Target, a YlbF family regulator from Gemmatimonadota: MQHWNDSSSPMCKWAMNTRGLNSPSQKEMYEMAGIFDMAKDLGNALARTDEYQNLKRASDAAEEDRDLVDLKNRIQSIESELQASLQSGQEPSEELKSSYAKTAEELQAMPAFQRVIAAQTNFEKIMYKVNETVAKGIEEGAQSRIIIAS

Starting design, a 73-residue minibinder: QTAEELVESLASGDPDSPEEFERYVSLNAGFDWALFYLGELLRIALLREDDADKRERIAAYIRYLSRRRGWSF

In silico complex, binder last:
């Protein structure tokens, strides 16, 4: 009984596998569902990469590092003071600027912060390659057959 | 494009910077540490900038980033 209900739920992809001939044209429905279905599959594959998993792990570790979280909170507090000074049109004091620079330097020197930024940079390289590959696919598709139900 | 390169482009007043900023923020939506780091780089650039027009441009990006991160109203 619940197996039948599960068959009609996310696995069926109701928004992406519609077969109605009297709704929007069947070809239009398949074309839109195909693109978004592939995008979801790409997202799932990206989540399984070592780069994403390292980023997730580094991010979770950073959230659990009390010294790092304390520094983040300190710098956000100083940021509020900087924002108030800038909104008043006054130059922040040299003491406030020095405090912000020192706290930012301490934050950037923490290994847990360095790991999350490095992991983010590595994942961004993957996303760049994904974007480049999509662009090449568009170019090749534009050069391919015009009328094909491949 | 790294966050560092993006902030240099924003500070220089490159005409493509608003679109590049939007793309970076959109690509990094859900990555709180990346957006936090971008904010810190922008603030450092603001504090180092002597030109009032450039400071106001950088401040505008900081305000926009803060709104994107705090859209719980």
């Amino acid at each position: 009984m619940q197996h039948w209900n599960d068959s009609s739920s996310p696995m069926c992809k109701w928004a992406m596998n519609t077969r109605g001939l009297n709704s929007p044209s069947q070809k239009e429905m398949y074309e839109m569902a195909g693109i978004f279905d592939m995008a979801k599959d790409l997202g799932n594959a990206l989540a399984r990469t070592d780069e994403y998993q390292n980023l997730k792990r580094a991010s979770d570790a950073a959230e659990e590092d009390r010294d790092l979280v304390d520094l983040k909170n300190r710098i956000q507090s100083i940021e509020s003071e900087l924002q108030a000074s800038l909104q008043s049109g006054q130059e922040p004091s040299e003491e406030l600027k020095s405090s912000y620079a020192k706290t930012a330097e301490e934050l950037q020197a923490m290994p847990a912060f360095q790991r999350v930024i490095a992991a983010q940079t590595n994942f961004e390289k993957i996303m760049y390659k994904v974007n480049e590959t999509v662009a090449k696919g568009i170019e090749e598709g534009a050069q391919s057959r015009i009328i094909i139900a491949s | 494009q790294t966050a560092e390169e993006l902030v240099e482009s924003l500070a220089s007043g490159d005409p493509d910077s608003p679109e590049e900023f939007e793309r970076y923020v959109s690509l990094n939506a859900g990555f709180d540490w990346a957006l936090f780091y971008l904010g810190e780089l922008l603030r450092i650039a603001l504090l180092r900038e002597d030109d009032a027009d450039k400071r106001e441009r950088i401040a505008a990006y900081i305000r926009y980033l803060s709104r994107r991160r705090g859209w719980s109203f």

The site lay across several target helices. It combined a nonpolar patch (Leu68, Ile75, Leu107, Phe113, Val116 and Ile117) with polar side chains such as Glu63, Lys72, Gln76, Glu79 and Gln120. The binder's third helix made most of the starting contacts, with others coming from its second helix and the loop between them.

All structures and binding outcomes described here came from a structure prediction model, and none was measured. Each candidate was made from the best design so far and compared with it. Edited residues always belong to the binder.

## Candidate 1: Phe31Leu, Ala34Asp, Glu40Asp

Loop residue Phe31 had rested against target Tyr52, Leu55, Gln120 and Phe123. In the third helix, Ala34 had touched target Gln120, while Glu40 met Ile75, lay near Glu79 and hydrogen-bonded to Tyr100. Computed binding went down, and the edits were dropped. No reliable pose emerged, so the contacts could not show which edit was responsible.

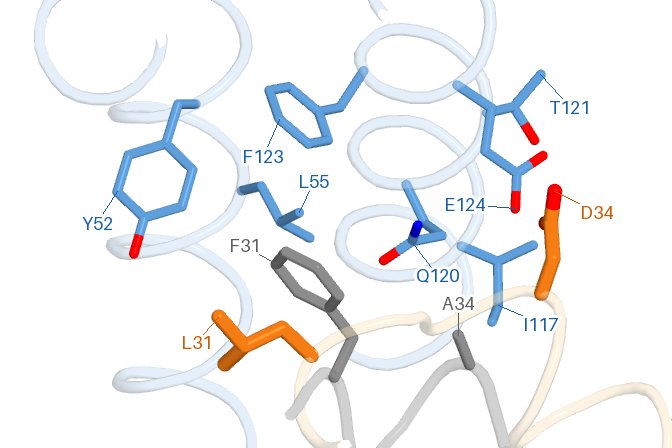
Phe31Leu and Ala34Asp are overlaid on the earlier pose near target Tyr52, Gln120 and Phe123, with old side chains gray, new ones orange and target residues blue. The close-ups each come from a single predicted structure, whose polar contacts are dashed; the discussion ignores those that don't recur across predictions.

## Candidate 2: Trp71Arg

Trp71, in the binder's tail, had no lasting contact with the target. The arginine version was expected to be a stronger binder and was carried forward. Arg71 found no steady partner either, although binder Asp32 gained a salt bridge to target Lys72. Contacts at the edited position did not explain the gain.

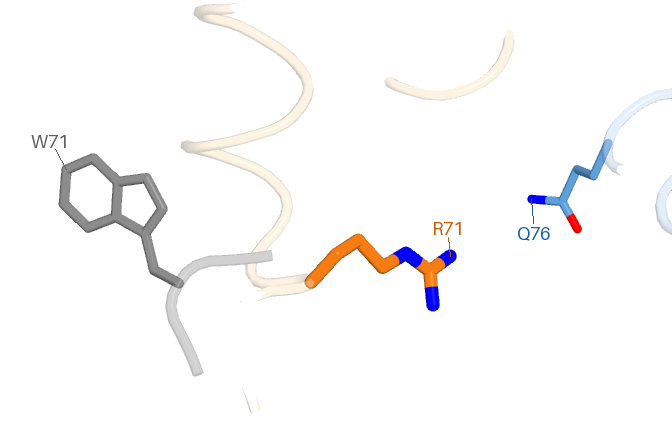
Trp71Arg appears near target Gln76, with the old binder laid onto the new pose.

## Candidate 3: Gly39Glu

Gly39, in the third helix, had only grazed target Tyr100. Computed binding stayed about level, and the edit was not kept. Glu39 sat near the like charge of target Glu79; glutamate's greater preference for helices may have offset some repulsion.

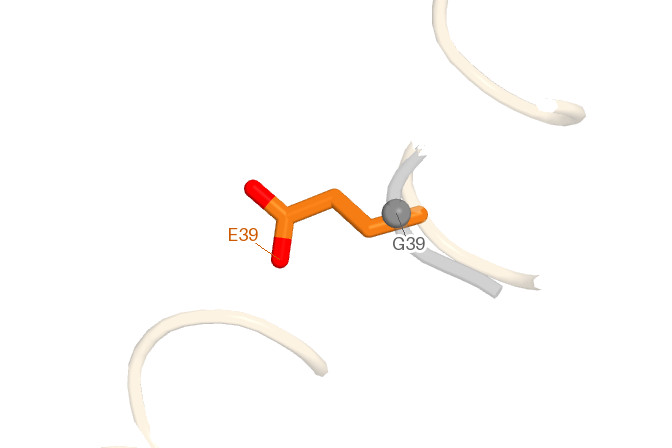
Gly39Glu is shown with no target residue close enough to draw.

## Candidate 4: Tyr37Met

Tyr37, on the same helix, had packed against target Gln108, Phe113 and Ile117. Methionine was expected to hurt greatly, so tyrosine stayed. The binder could no longer be placed with confidence. Since methionine is also hydrophobic, this patch probably favored the particular shape of tyrosine's rigid ring.

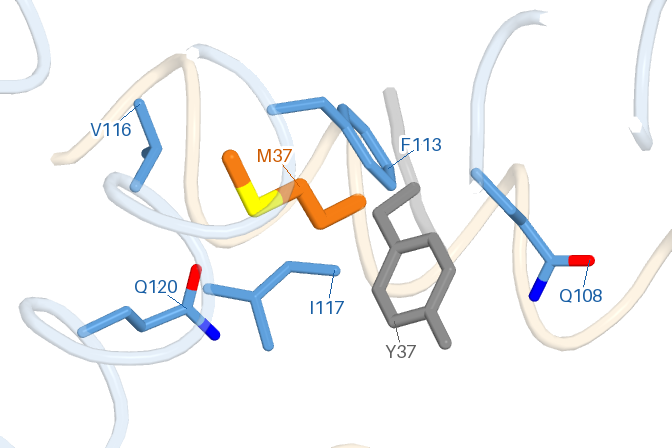
Tyr37Met is drawn beside target Gln108, Phe113 and Ile117.

## Candidate 5: Phe36Tyr, Glu40Arg

Third-helix Phe36 had nestled among target Lys72, Ile75, Gln76, Leu107 and Phe113, and Glu40 by now touched target Ile75, Ala104 and Gln108. Computed binding fell sharply, and the pair was discarded. The pose was uncertain. An added hydroxyl or a long arginine may have crowded the surface around target Ile75, but neither was tested alone.

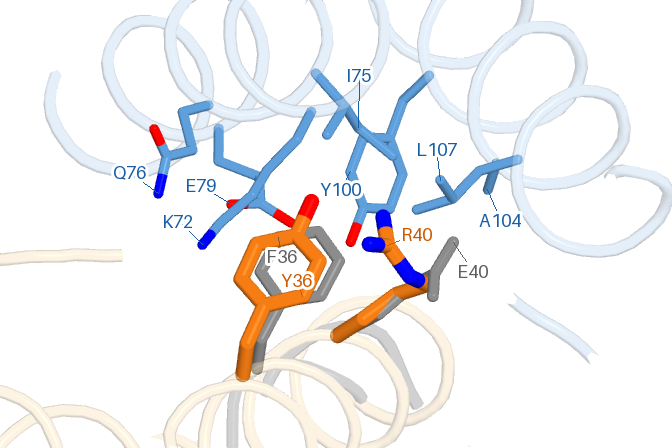
Phe36Tyr and Glu40Arg face target Lys72, Ile75, Glu79 and Ala104.

## Candidate 6: Trp33Ile, Tyr37Trp

Trp33, early in the third helix, had covered target Ala62, Leu68, Lys72, Phe113 and Val116 and hydrogen-bonded to Glu63. Tyr37 had lain on target Gln108, Phe113 and Ile117. This candidate was expected to be a much weaker binder and was set aside. It had no dependable pose; shrinking one side chain while enlarging the other plausibly spoiled the fit around target Phe113.

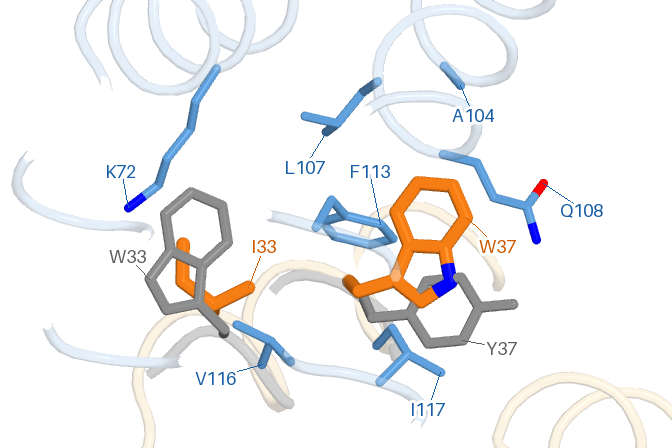
Trp33Ile and Tyr37Trp are shown with target Lys72, Gln108, Phe113 and Ile117.

## Candidate 7: Phe36Leu, Leu47Glu

Phe36 had occupied the surface around target Ile75, while Leu47, farther along the helix, had touched target Leu82, Lys97 and Tyr100. Together the edits were expected to hurt badly, and neither was kept. The prediction settled on no clear complex. Either the smaller leucine or the charged glutamate could have cost nonpolar packing.

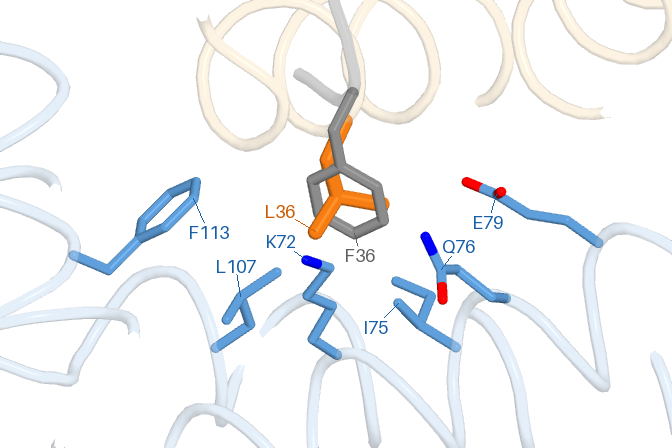
Phe36Leu sits among target Lys72, Ile75, Gln76 and Phe113.

## Candidate 8: Asp32Ser, Glu40Ser, Leu41Phe

In the third helix, Asp32 had formed the salt bridge to target Lys72, Glu40 had touched target Ile75, Ala104 and Gln108, and Leu41 had brushed that same glutamine. Computed binding dropped steeply, and the edits were rejected. No trustworthy pose remained. Serine cannot form a salt bridge and covers little surface, which may have contributed.

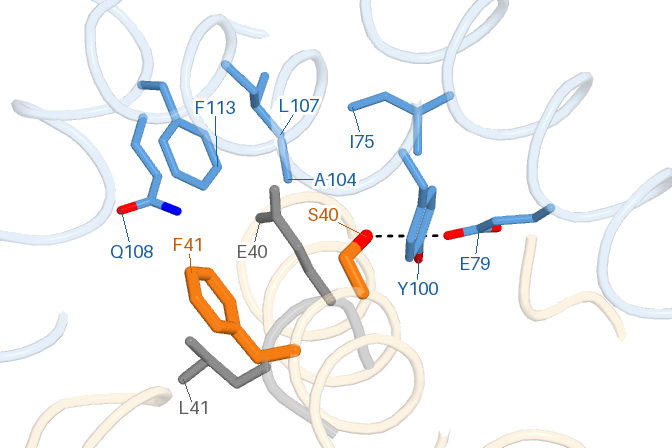
Glu40Ser and Leu41Phe appear with target Ile75, Ala104 and Gln108.

## Candidate 9: Phe31His, Phe36Glu, Gly39Glu

Phe31 had packed on target Tyr52, Leu55, Gln120 and Phe123, Phe36 had sat around target Ile75, and Gly39 had skimmed target Tyr100. Computed binding went up, and all three edits were carried forward.

His31 hydrogen-bonded to target Gln120 and Glu36 to target Gln76, although both new glutamates lay near target Glu79. Binder Arg43 traded its salt bridge with Glu79 for packing on target Leu82 and a hydrogen bond to Gln83. Binder Ile44 reached target Ala101, while binder Leu47 left Leu82 and Tyr100. The new hydrogen bonds may have outweighed lost packing and repulsion, but no single edit could be credited.

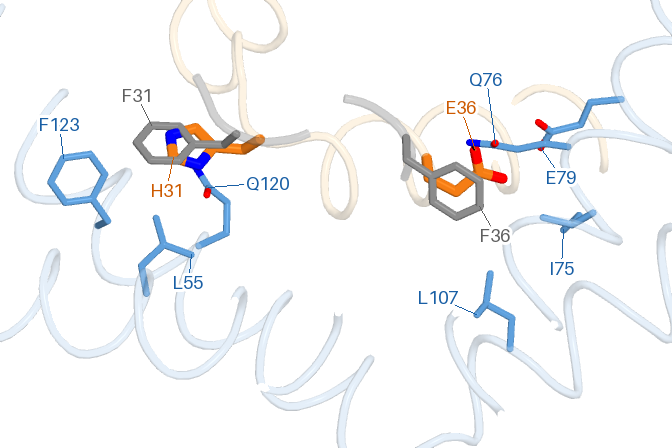
Phe36Glu and Phe31His are drawn with target Gln76, Glu79, Gln120 and Phe123.

## Candidate 10: Trp33Phe

Trp33 had kept its broad contact around target Leu68 and Phe113 and its hydrogen bond to Glu63. The edit sent computed binding far down and was not retained. The binder's placement became uncertain. Phenylalanine is smaller and lacks the ring NH, and in this design nothing apparently made up for those losses.

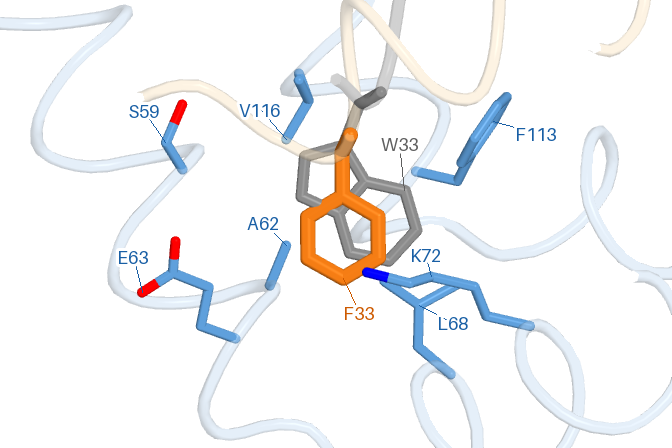
Trp33Phe is shown among target Glu63, Leu68, Lys72 and Phe113.

## Candidate 11: Glu36Ser, Tyr37Gln, Ile44Leu

Glu36 had hydrogen-bonded to target Gln76, Tyr37 had touched target Gln108, Phe113 and Ile117, and third-helix Ile44 had met target Tyr100 and Ala101. The result was expected to be a weaker binder and was dropped.

Ser36 only grazed target Lys72, and Gln37 missed target Gln108. Leu44 added target Ala104 as binder Glu40 lost it. The losses at positions 36 and 37 were the likelier cause.

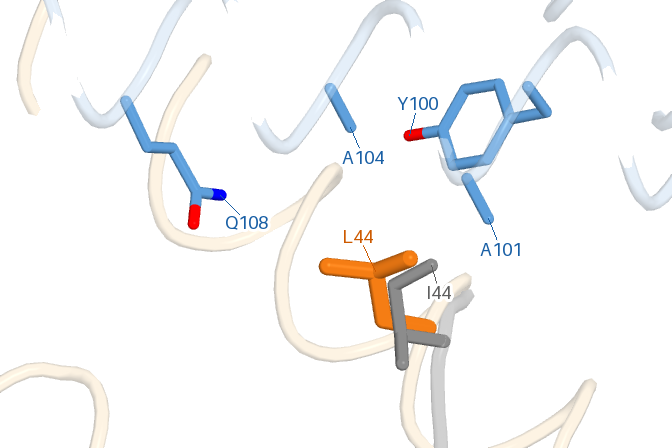
Ile44Leu lies beside target Tyr100, Ala101 and Ala104.

## Candidate 12: Leu27Gln, Leu46Lys

Second-helix Leu27 had lightly touched target Gln120, Glu124, Met127 and Asn131, and third-helix Leu46 had just reached target Leu86. A large fall in computed binding followed, so both leucines stayed. There was no convincing pose, and such faint earlier contacts did not explain the size of the loss.

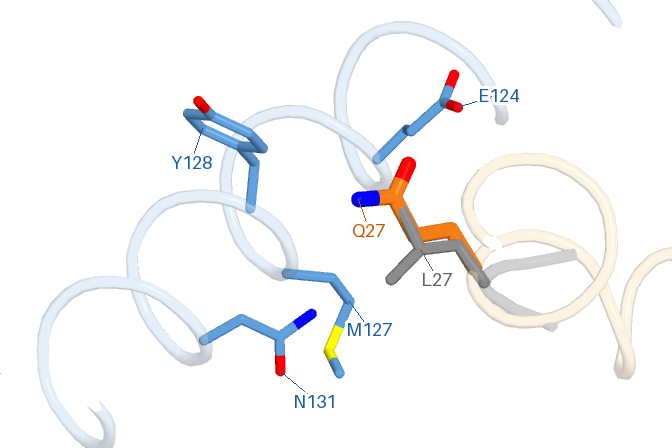
Leu27Gln is overlaid on the earlier pose near target Glu124, Met127 and Asn131.

## Candidate 13: Leu41Val, Leu47Tyr, Ser66Tyr

Leu47 had packed on target Lys97, while Leu41 and fourth-helix Ser66 had made glancing contact with target Gln108 and Gln83, respectively. These edits were expected to hurt severely and were discarded. The complex could not be modelled reliably. Two bulky tyrosines may have been hard to accommodate, though the cause remained unresolved.

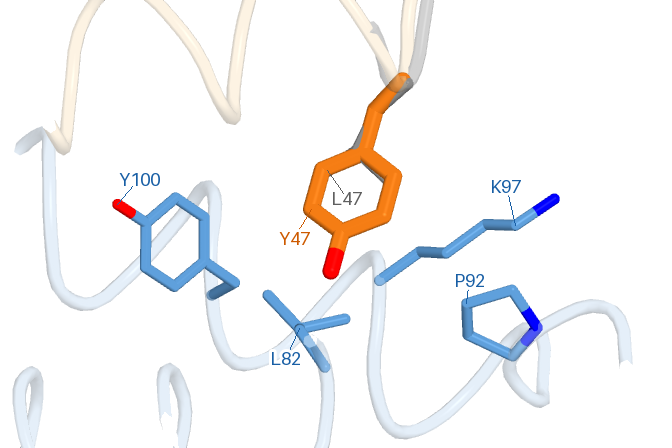
Leu47Tyr is overlaid on the earlier pose near target Leu82, Lys97 and Tyr100.

## Candidate 14: Glu40Ile, Ile44Leu

Glu40 had packed on target Ile75 and Ala104 and hydrogen-bonded to Gln108, while Ile44 had touched target Tyr100 and Ala101. Expected to be a stronger binder, this candidate became the best design so far.

Ile40 kept only target Ile75, and Leu44 extended to target Ala104. Removing a charge from a largely nonpolar surface may have repaid the lost hydrogen bond, although the two edits were not separated.

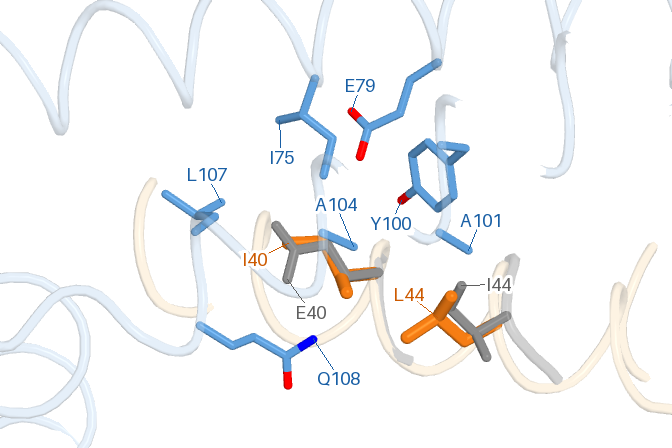
Glu40Ile and Ile44Leu face target Ile75, Tyr100, Ala101 and Ala104.

## Candidate 15: Asp32Pro, Trp33Phe

Asp32 had paired with target Lys72, and Trp33 had covered the nonpolar patch while bonding to target Glu63. Computed binding went down by a wide margin, and neither edit was kept.

Pro32 had no steady partner, and Phe33 lacked tryptophan's contacts with target Glu63 and Leu68. Binder Glu36 took over the salt bridge, but binder Tyr24 and Asn28 lost hydrogen bonds to target Glu124. These combined losses probably exceeded the gain.

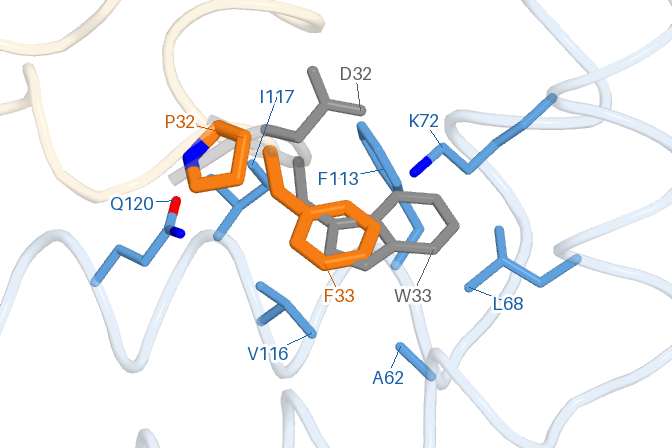
Trp33Phe and Asp32Pro appear with target Ala62, Leu68, Lys72 and Phe113.

## Candidate 16: Tyr37Lys, Glu39Leu, Arg55Lys

Tyr37 had lain on target Gln108, Phe113 and Ile117, Glu39 had touched target Glu79, and fourth-helix Arg55 had formed a salt bridge with target Glu91. The combination was expected to hurt and was left behind.

Lys37 lost target Gln108, Leu39 merely brushed target Tyr100, and Lys55 held no lasting contact. Binder Arg43 regained its bridge to target Glu79, but hydrogen bonds to target Gln76 and Glu124 were lost. Giving up the tyrosine ring and the Glu91 bridge plausibly contributed.

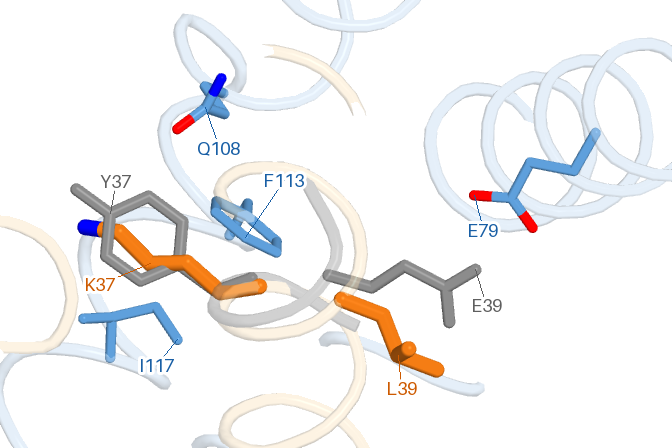
Tyr37Lys and Glu39Leu are drawn with target Glu79, Gln108, Phe113 and Ile117.

## Candidate 17: Trp33Phe, Ala34Val, Arg63Gln

Trp33 had spanned target Glu63 and the nonpolar patch, Ala34 had touched target Gln120, and fourth-helix Arg63 had skimmed target Gln83 and Leu86. Computed binding rose, and all three edits were kept.

Phe33 lost target Val116 and the Glu63 hydrogen bond, but held Leu68 and added Val69. Val34 stayed on target Gln120, and binder Gln63 hydrogen-bonded to target Gln83. Binder Tyr24 and Asn28 lost hydrogen bonds, while binder Gln1, Leu27 and His31 gained contacts with target Glu124, Phe123 and Tyr52, respectively. Phenylalanine's effect at position 33 thus seemed to depend on the surrounding sequence.

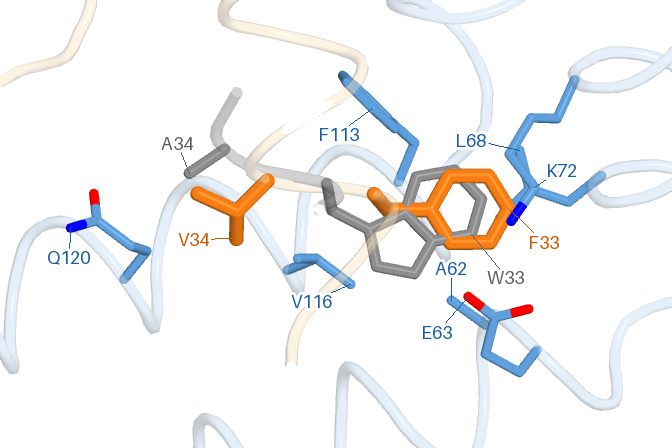
Trp33Phe and Ala34Val sit near target Glu63, Leu68, Phe113 and Gln120.

## Candidate 18: Leu46Tyr

Leu46 had rested on target Leu86. Computed binding was essentially unchanged, and leucine stayed. Tyr46 touched the same residue, and binder Leu47 regained target Leu82, suggesting that either side chain could serve here.

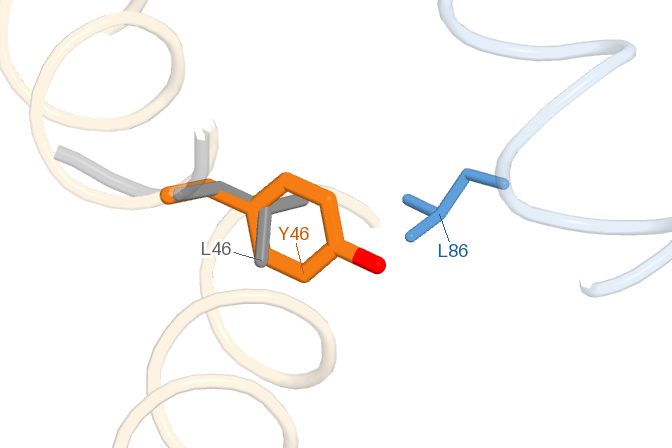
Leu46Tyr is shown against target Leu86.

## What the predictions favored

Candidate 17 was the best overall, expected to be a far stronger binder than the start. It carried Phe31His, Trp33Phe, Ala34Val, Phe36Glu, Gly39Glu, Glu40Ile, Ile44Leu, Arg63Gln and Trp71Arg.

Final design: QTAEELVESLASGDPDSPEEFERYVSLNAGHDFVLEYLEILLRLALLREDDADKRERIAAYIQYLSRRRGRSF

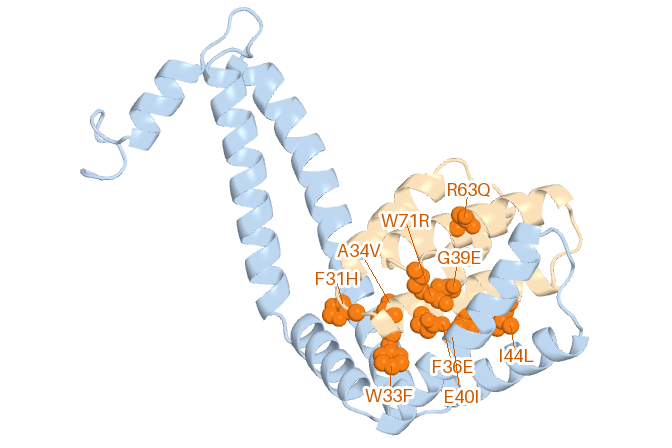
The final complex shows the target in pale blue and the binder in pale orange, with changed side chains as orange spheres.

The predictions favored a nonpolar face on the binder's third helix: an aromatic ring at 33 against target Leu68 and Phe113, tyrosine at 37 against Phe113 and Ile117, and aliphatic side chains at 40 and 44 over target Ile75, Ala104 and Tyr100.

Around this face they favored polar partners, mostly introduced in groups. Binder His31, Glu36 and Gln63 hydrogen-bonded to target Tyr52, Gln76 and Gln83, respectively. In the final complex, binder Asp32, Arg55 and Arg71 formed salt bridges with target Lys72, Glu91 and Glu79.

The predictions argued against replacing binder Tyr37 or shrinking Trp33 on its own. Less conclusively, they disfavored combinations that removed the salt-bridging residues at 32 or 55, put aspartate, serine or arginine at 40, or made the leucines at 27, 46 and 47 polar or charged.